Researcher: The site on this bacterial MazG-like protein mixes greasy leucines and tryptophans with charged glutamates and arginines, across a helix and its flanking loops. A binder must cover the nonpolar surface without leaving polar groups cut off from both water and partners. Ours is a minibinder of 68 residues in two helices.

The target sequence: MKNMNFSEVVERSIQLRKVYHRLERQYHEKEWTVEEDALAFLTDAGLVGRLIMSQQGRWPTNGETESELEHKIGECIWWLINLAERTNIDSGEALEKFLSKTEKKLED

The starting binder: MTKEEYQKKDDEIMDDFYKKRSKIMSEFSKVEKSDPDYSKILQKAMQELLDILDEMYKKDNKLYKEYQ

Modelled complex:
Amino acid sequence: MKNMNFSEVVERSIQLRKVYHRLERQYHEKEWTVEEDALAFLTDAGLVGRLIMSQQGRWPTNGETESELEHKIGECIWWLINLAERTNIDSGEALEKFLSKTEKKLED
Amino acid sequence: MTKEEYQKKDDEIMDDFYKKRSKIMSEFSKVEKSDPDYSKILQKAMQELLDILDEMYKKDNKLYKEYQ
Repeated sequence: MKNMNFSEVVERSIQLRKVYHRLERQYHEKEWTVEEDALAFLTDAGLVGRLIMSQQGRWPTNGETESELEHKIGECIWWLINLAERTNIDSGEALEKFLSKTEKKLED
Repeated sequence: MTKEEYQKKDDEIMDDFYKKRSKIMSEFSKVEKSDPDYSKILQKAMQELLDILDEMYKKDNKLYKEYQ
């Protein structure tokens, strides 16, 4: 399997969101706002939590938990990349800063 | 209850959540950003979404306790 670098992930995520914006304009007369994107992320993150409860055996559901969890994790990554883009944050830089700062704290 | 009854009731909990989410998002999407009450309406929508998440978690937990 070919590995995408993070810049390729970001570029693909942004291009997909542009396609959705065109469809939103076509069918709903306007694009979702960044606030609407944030609300969608909020609830999708909650659904990841529910799927983790199921995957860990606490709330056993039907047999599709693993594929649904995989889908929602990918979707949440996509939402965060979109939110970063719409707020003028480089998501790769944001993640690198967090990792570097945290690693430094744990060194003593 | 049987495993099948549990799974059906759990599906109903998830379906109810999705219906409520769709309604909240659809109604909020009608609000223009220029509305002088936009921030209040957004905060209400956010709180409503948090409430239905909490409701779903509570229902799932209660249903699982009844199943055990």

Modeller: Every structure and every change in binding here is a computed prediction, and none is a measurement. Each candidate mutates the binder and is compared with the best design so far.

Researcher: Binder M25 rests against target W32, E36 and L39, and binder Y38 against target E35. Do M25R and Y38L together reduce binding?

Modeller: Yes, they reduce predicted binding, so the starting design stays. No reliable pose emerges to show new contacts. A charge may fit poorly beside those nonpolar groups, or the tyrosine ring may be missed.

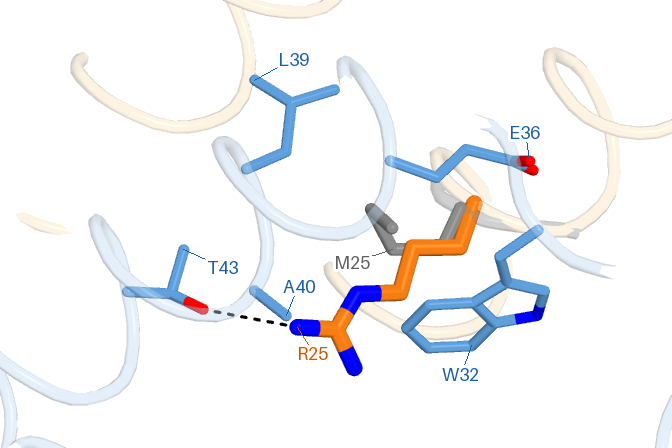
M25R near target W32, E36 and L39, with the old side chain gray, the new one orange and target residues blue. Here and below, any dashes link polar atoms that lie close in one sampled model; the text follows the consensus of the predictions, so the two can differ.

Researcher: Binder D11 grazes target N62, while binder L53 lies on target T43 and G46. Is binding impaired by D11P with L53M?

Modeller: No, it's predicted to be preserved, though the pair is not kept. M53 covers the same patch, plausibly standing in for leucine. P11 has no stable contact, and links to target T61 and K30 disappear at little apparent cost.

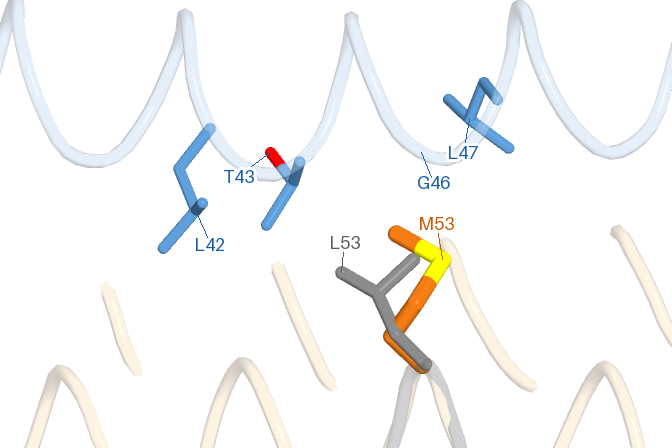
L53M beside target T43 and G46.

Researcher: Binder Q7 touches target T61 and N62, hydrogen bonding to the former's backbone. Binder Y64 lies against target R58, W59 and P60. Rate Q7H with Y64E.

Modeller: Neutral, most likely, by prediction, and neither is kept. H7 reproduces the glutamine's contacts. E64 retains only target W59, but binder Y67 now reaches target P60, which may compensate.

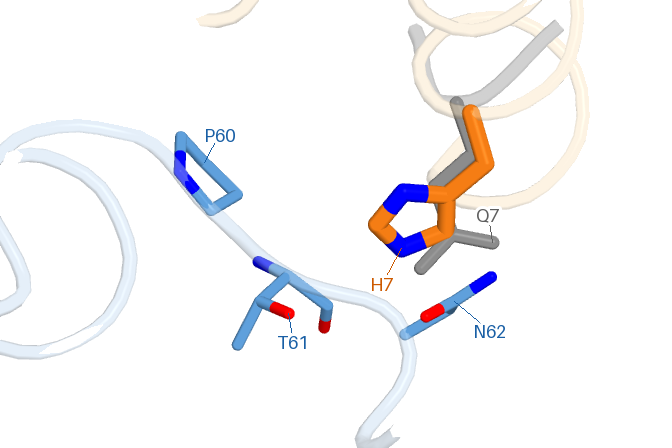
Q7H beside target P60, T61 and N62.

Researcher: Binder S29 makes a backbone hydrogen bond to target K30, and binder Y38 leans on target E35. Do S29Q and Y38A reduce binding?

Modeller: Yes, modelled binding falls, and the pair is dropped. The binder's placement becomes uncertain. Both candidates that remove Y38 fare this way, hinting that its ring matters, though neither isolates it.

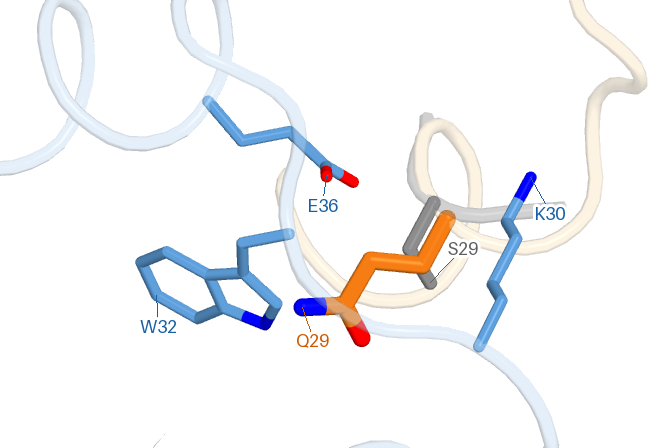
S29Q near target K30, W32 and E36.

Researcher: Binder Y57 hydrogen bonds to the backbones of target G46 and R50 and touches target R50 and W59. Binder Y64 covers target R58 through P60. Is binding impaired by Y57Q with Y64M?

Modeller: No, predicted binding is preserved, and the starting design stands. Q57 has no lasting contact, and M64 holds only target R58. New contacts, binder K3 with target W59 and binder S29 with target E36, may offset the losses.

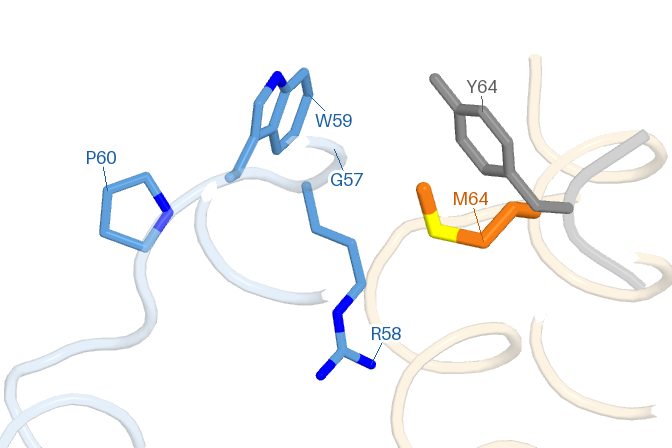
Y64M beside target R58, W59 and P60.

Researcher: Binder F17 and Y18, in the first helix, both press on target L47. Rate F17R with Y18D.

Modeller: Harmful, most likely, by prediction, so they are discarded. There is no trustworthy pose to inspect, but two charged side chains are presumably poor replacements for rings around a leucine.

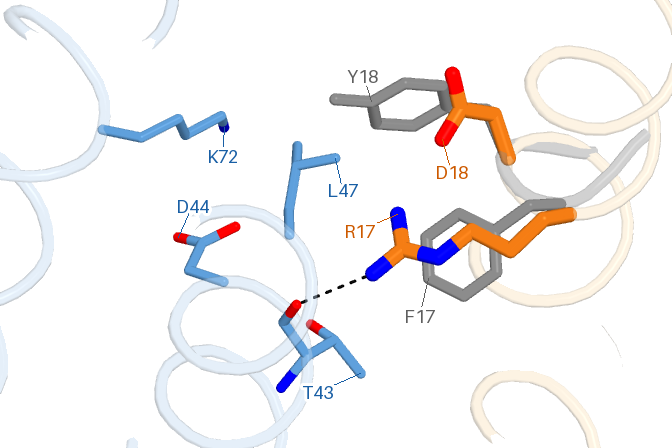
F17R and Y18D near target T43, D44 and L47.

Researcher: Binder M46, in the second helix, touches target L39. Does M46F reduce binding?

Modeller: No, computed binding holds. F46 reaches target L42 as well as L39, but the added contact brings no clear gain, and methionine stays.

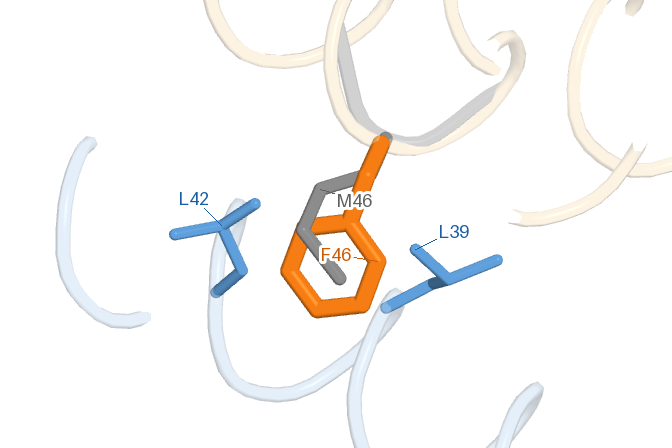
M46F beside target L39 and L42.

Researcher: Binder R21 hydrogen bonds to target T43 and forms a salt bridge with target D44, close to the target's positive K72. Binder D60 pairs with target R50 and touches target W59. Is binding impaired by R21D with D60L?

Modeller: Not at all; it's predicted to be enhanced, making this the best design so far. D21 keeps the hydrogen bond to target T43, and L60 nestles against target R50 and W59. Relief of charge repulsion, better nonpolar packing, or both may outweigh the lost salt bridges.

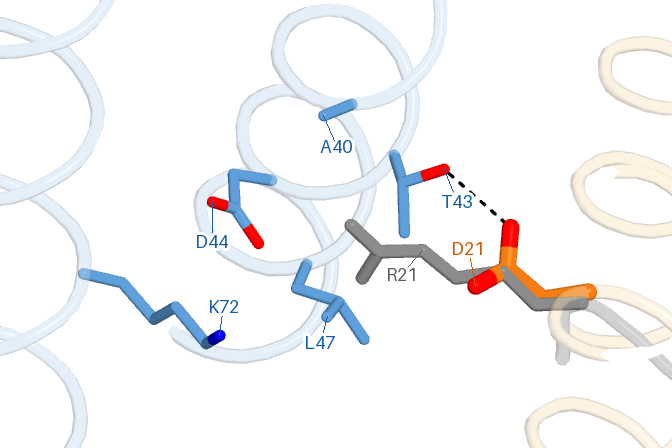
R21D near target T43, D44 and K72.

Researcher: Binder N61 touches target W59. Binder Y64 covers target R58 through P60 and now hydrogen bonds to the backbone of target G57. Rate N61E with Y64W.

Modeller: Beneficial, most likely: predicted binding improves, and both are carried forward. E61 forms a salt bridge with target R58 and a hydrogen bond with target W59, while W64 still spans that loop. The charge pairing and the broader ring could each contribute.

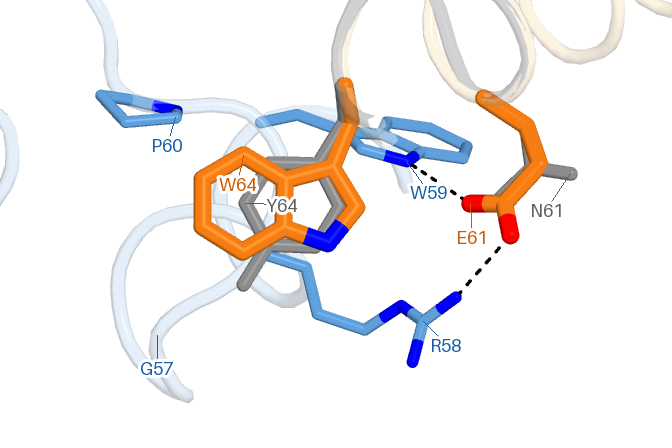
N61E and Y64W against target R58, W59 and P60.

Researcher: Binder D11 now hydrogen bonds to target N62. Binder Y57 bonds to the backbone of target G46 and rests on target R50 and W59. Do D11Y and Y57E reduce binding?

Modeller: Yes, they are predicted to reduce it, and are not kept. Y11 only brushes target N62, and E57 retains just target W59. The lost hydrogen bonds and thinner packing are plausible causes.

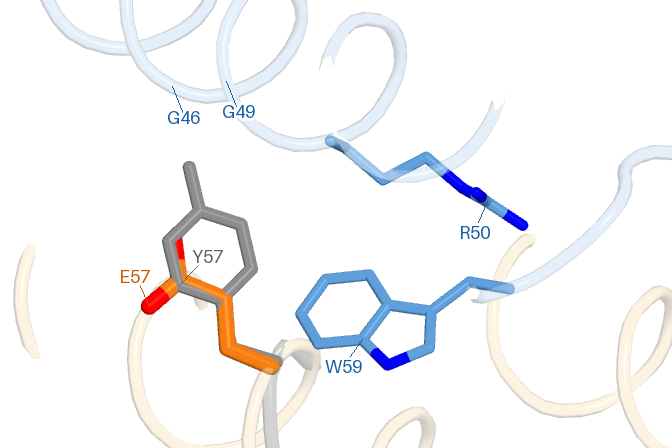
Y57E near target G46, R50 and W59.

Researcher: Binder M25 contacts target W32, E36 and L39, and binder L60 contacts target R50 and W59. Is binding impaired by M25I with L60F?

Modeller: Yes, impaired in the prediction, so both are set aside. F60 keeps the leucine's partners, whereas I25 loses target E36. The shorter, branched isoleucine may lack methionine's reach, though this pair cannot settle the blame.

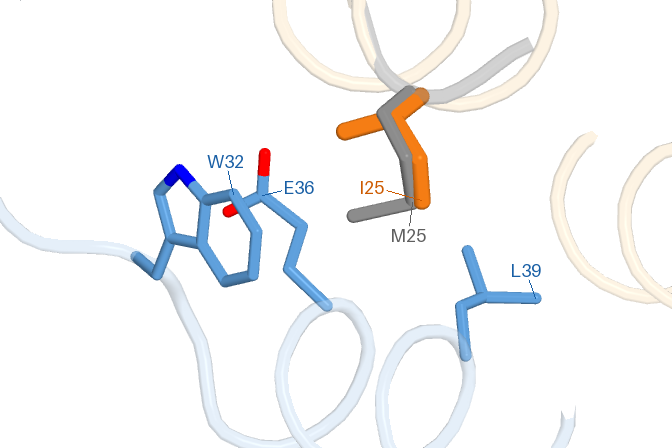
M25I near target W32, E36 and L39.

Researcher: Binder Y6 sits on target P60, and binder Y57 engages target G46, R50 and W59. Rate Y6S with Y57D.

Modeller: Very harmful, most likely: predicted binding drops sharply, and the pair is rejected. S6 merely skims target W59, D57 finds no steady partner, and hydrogen bonds to target N62 vanish. Since glutamine was tolerated at binder position 57 in an earlier design, the trouble may be an acid there, the loss of Y6, or both.

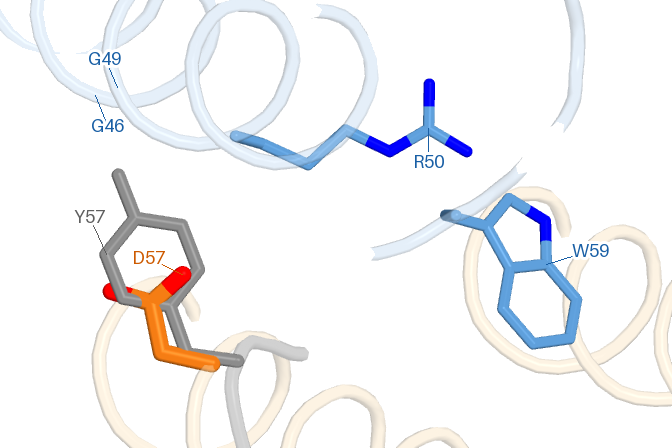
Y57D near target G46, R50 and W59.

Researcher: Binder M14 is in only faint contact with target L47 and R50. Does M14E reduce binding?

Modeller: Yes, it reduces modelled binding, so methionine stays. E14 gains a salt bridge with target R50, so the contacts alone don't explain the loss. Perhaps stripping water from the carboxylate costs more than the pairing returns.

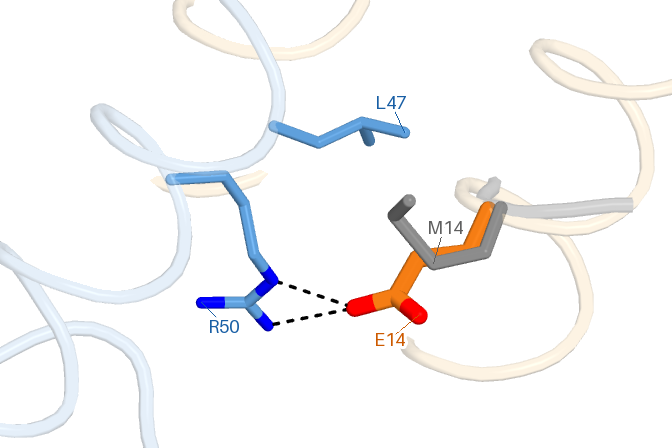
M14E beside target L47 and R50.

Researcher: The binder's own L42, in its second helix, meets target E35 and L39. Is binding impaired by L42F?

Modeller: Not at all; predicted binding is greatly enhanced, and this becomes the best design so far. F42 has the same partners, while binder A45 now touches target L39 and binder S29 hydrogen bonds to target E36. The larger ring probably fills the space better and helps seat its neighbours.

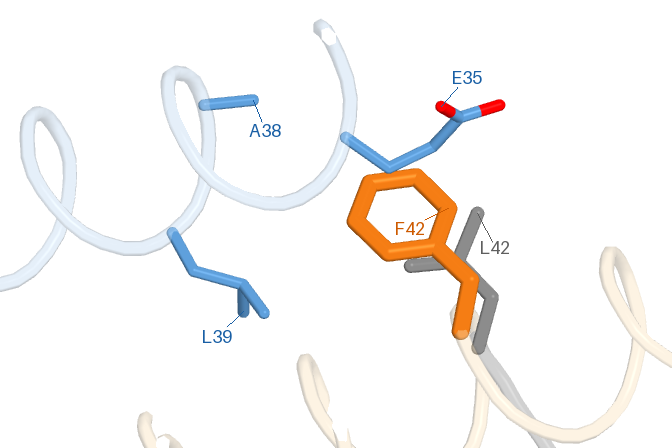
Binder mutation L42F against target E35, A38 and L39.

Researcher: Binder S29 has that hydrogen bond to target E36. Rate S29M.

Modeller: Neutral, most likely, as computed, and serine stays. M29 lies against target W32 and E36, apparently an even trade of a hydrogen bond for packing.

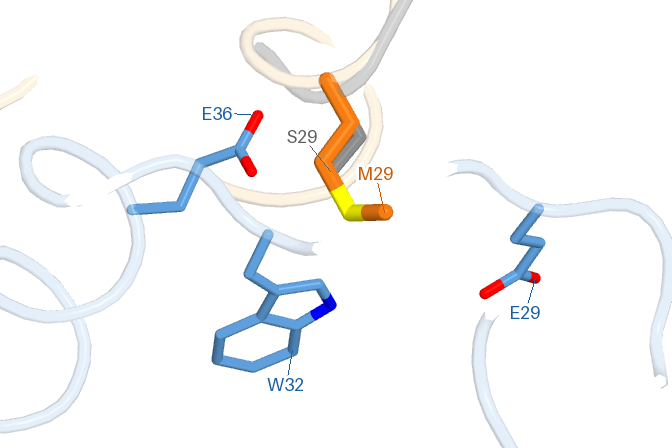
S29M beside target W32 and E36.

Researcher: Binder F42 covers target E35 and L39, and binder L50 touches target L42. Do F42D and L50I reduce binding?

Modeller: Yes, the predicted loss is large, and neither is kept. D42 loses target L39 and puts a negative charge beside target E35, while I50 hardly reaches target L42. Repulsion and poorer packing probably combine.

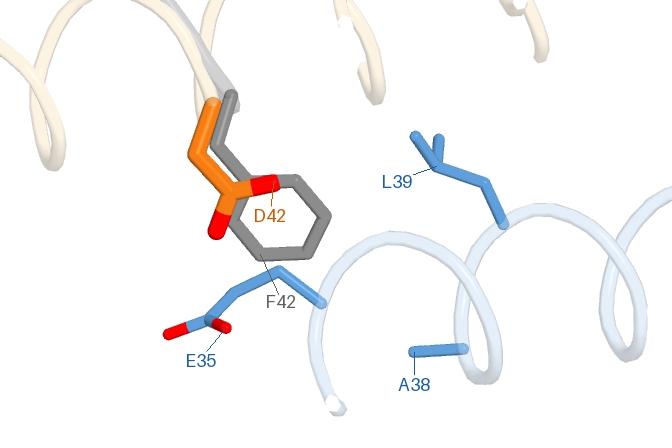
F42D near target E35, A38 and L39.

Researcher: Binder D11 hydrogen bonds to target N62, and binder L60 rests on target R50 and W59. Is binding impaired by D11S with L60F?

Modeller: No, it's expected to be preserved, leaving the best design so far unchanged. S11 keeps the hydrogen bond and F60 the packing. That suggests M25I was the costlier mutation when paired with L60F, although the background differs.

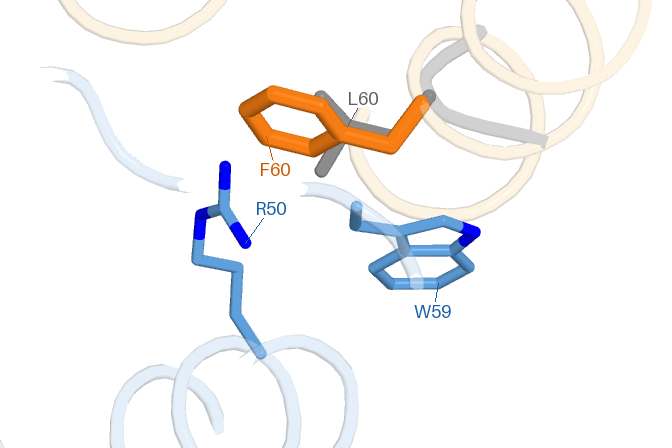
L60F against target R50 and W59.

Researcher: Binder D11 still bonds to target N62, then. Rate D11R.

Modeller: Neutral, most likely, in the prediction, and it is not adopted. R11 scarcely meets target N62, so that hydrogen bond seems dispensable.

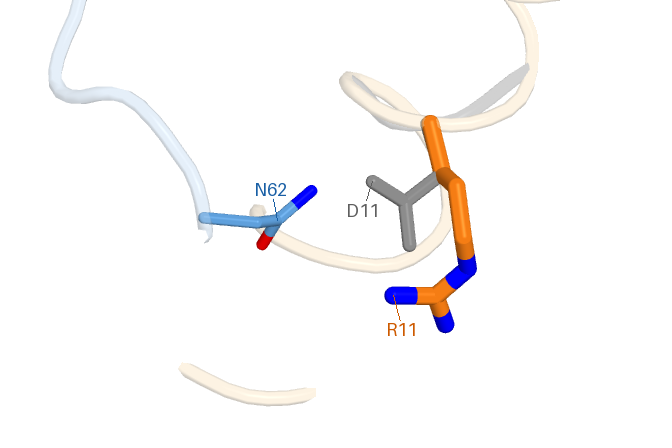
D11R near target N62.

Researcher: Binder F42 lies on target E35 and L39, and binder L49 on target L39, L42 and T43. Do F42K and L49W reduce binding?

Modeller: Yes, predicted binding falls steeply, and both are discarded. No dependable pose remains. Lysine may be unable to replace the ring's packing, even near a glutamate, and tryptophan may crowd the target helix; their effects can't be separated.

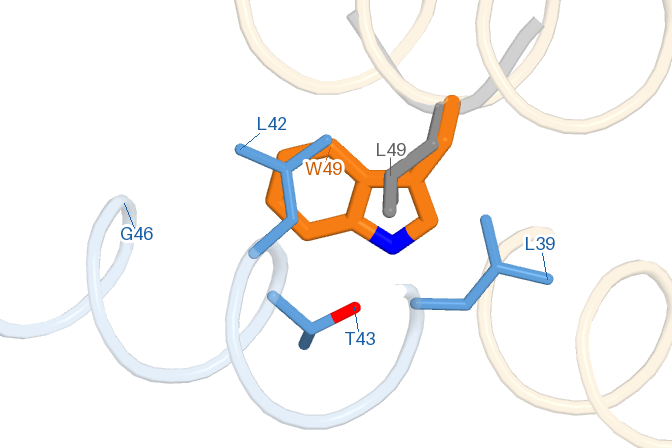
L49W, laid onto the earlier design's pose, near target L39, L42 and T43.

Researcher: Which design comes out best overall?

Modeller: The one carrying R21D, L42F, D60L, N61E and Y64W. It is predicted to bind far better than the start, with a confidently modelled interface.

Its sequence: MTKEEYQKKDDEIMDDFYKKDSKIMSEFSKVEKSDPDYSKIFQKAMQELLDILDEMYKKLEKLWKEYQ

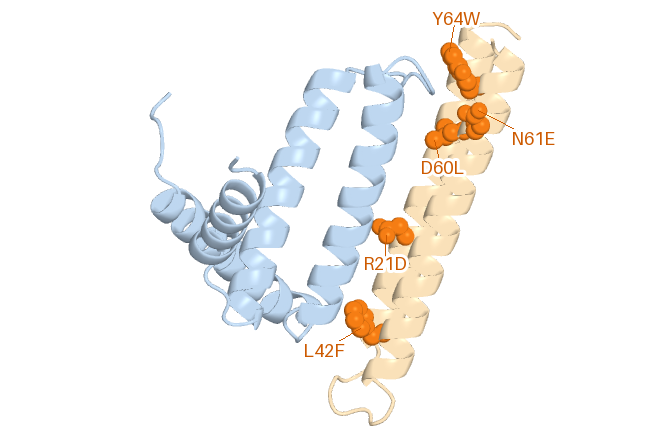
The whole final complex, with the target pale blue, the binder pale orange and side chains that differ from the start as orange spheres.

Researcher: What does this target want from a binder?

Modeller: The predictions favor nonpolar cover along the target helix, especially around its L39. Phenylalanine at binder position 42 is the clearest single gain, among binder M25, F28, M46 and L49. Paired mutations also argue, less directly, for keeping the binder's methionine at 25 and rings at 17, 18 and 38.

Around target R50 and the R58 to P60 loop, they favor a hydrophobic residue at binder position 60 and glutamate at 61 with tryptophan at 64. Aspartate at binder 21 supplies a hydrogen bond to target T43 without a positive charge near target K72. These gains come in pairs, so individual credit remains open. Binder position 11 accepts varied side chains.

They disfavor charged replacements for the binder's packing residues, particularly at 42, and probably an acid at 57. A possible salt bridge is not reason enough for a mutation: predicted binding falls when binder E14 gains one with target R50, and rises in the candidate where binder position 60 gives one up.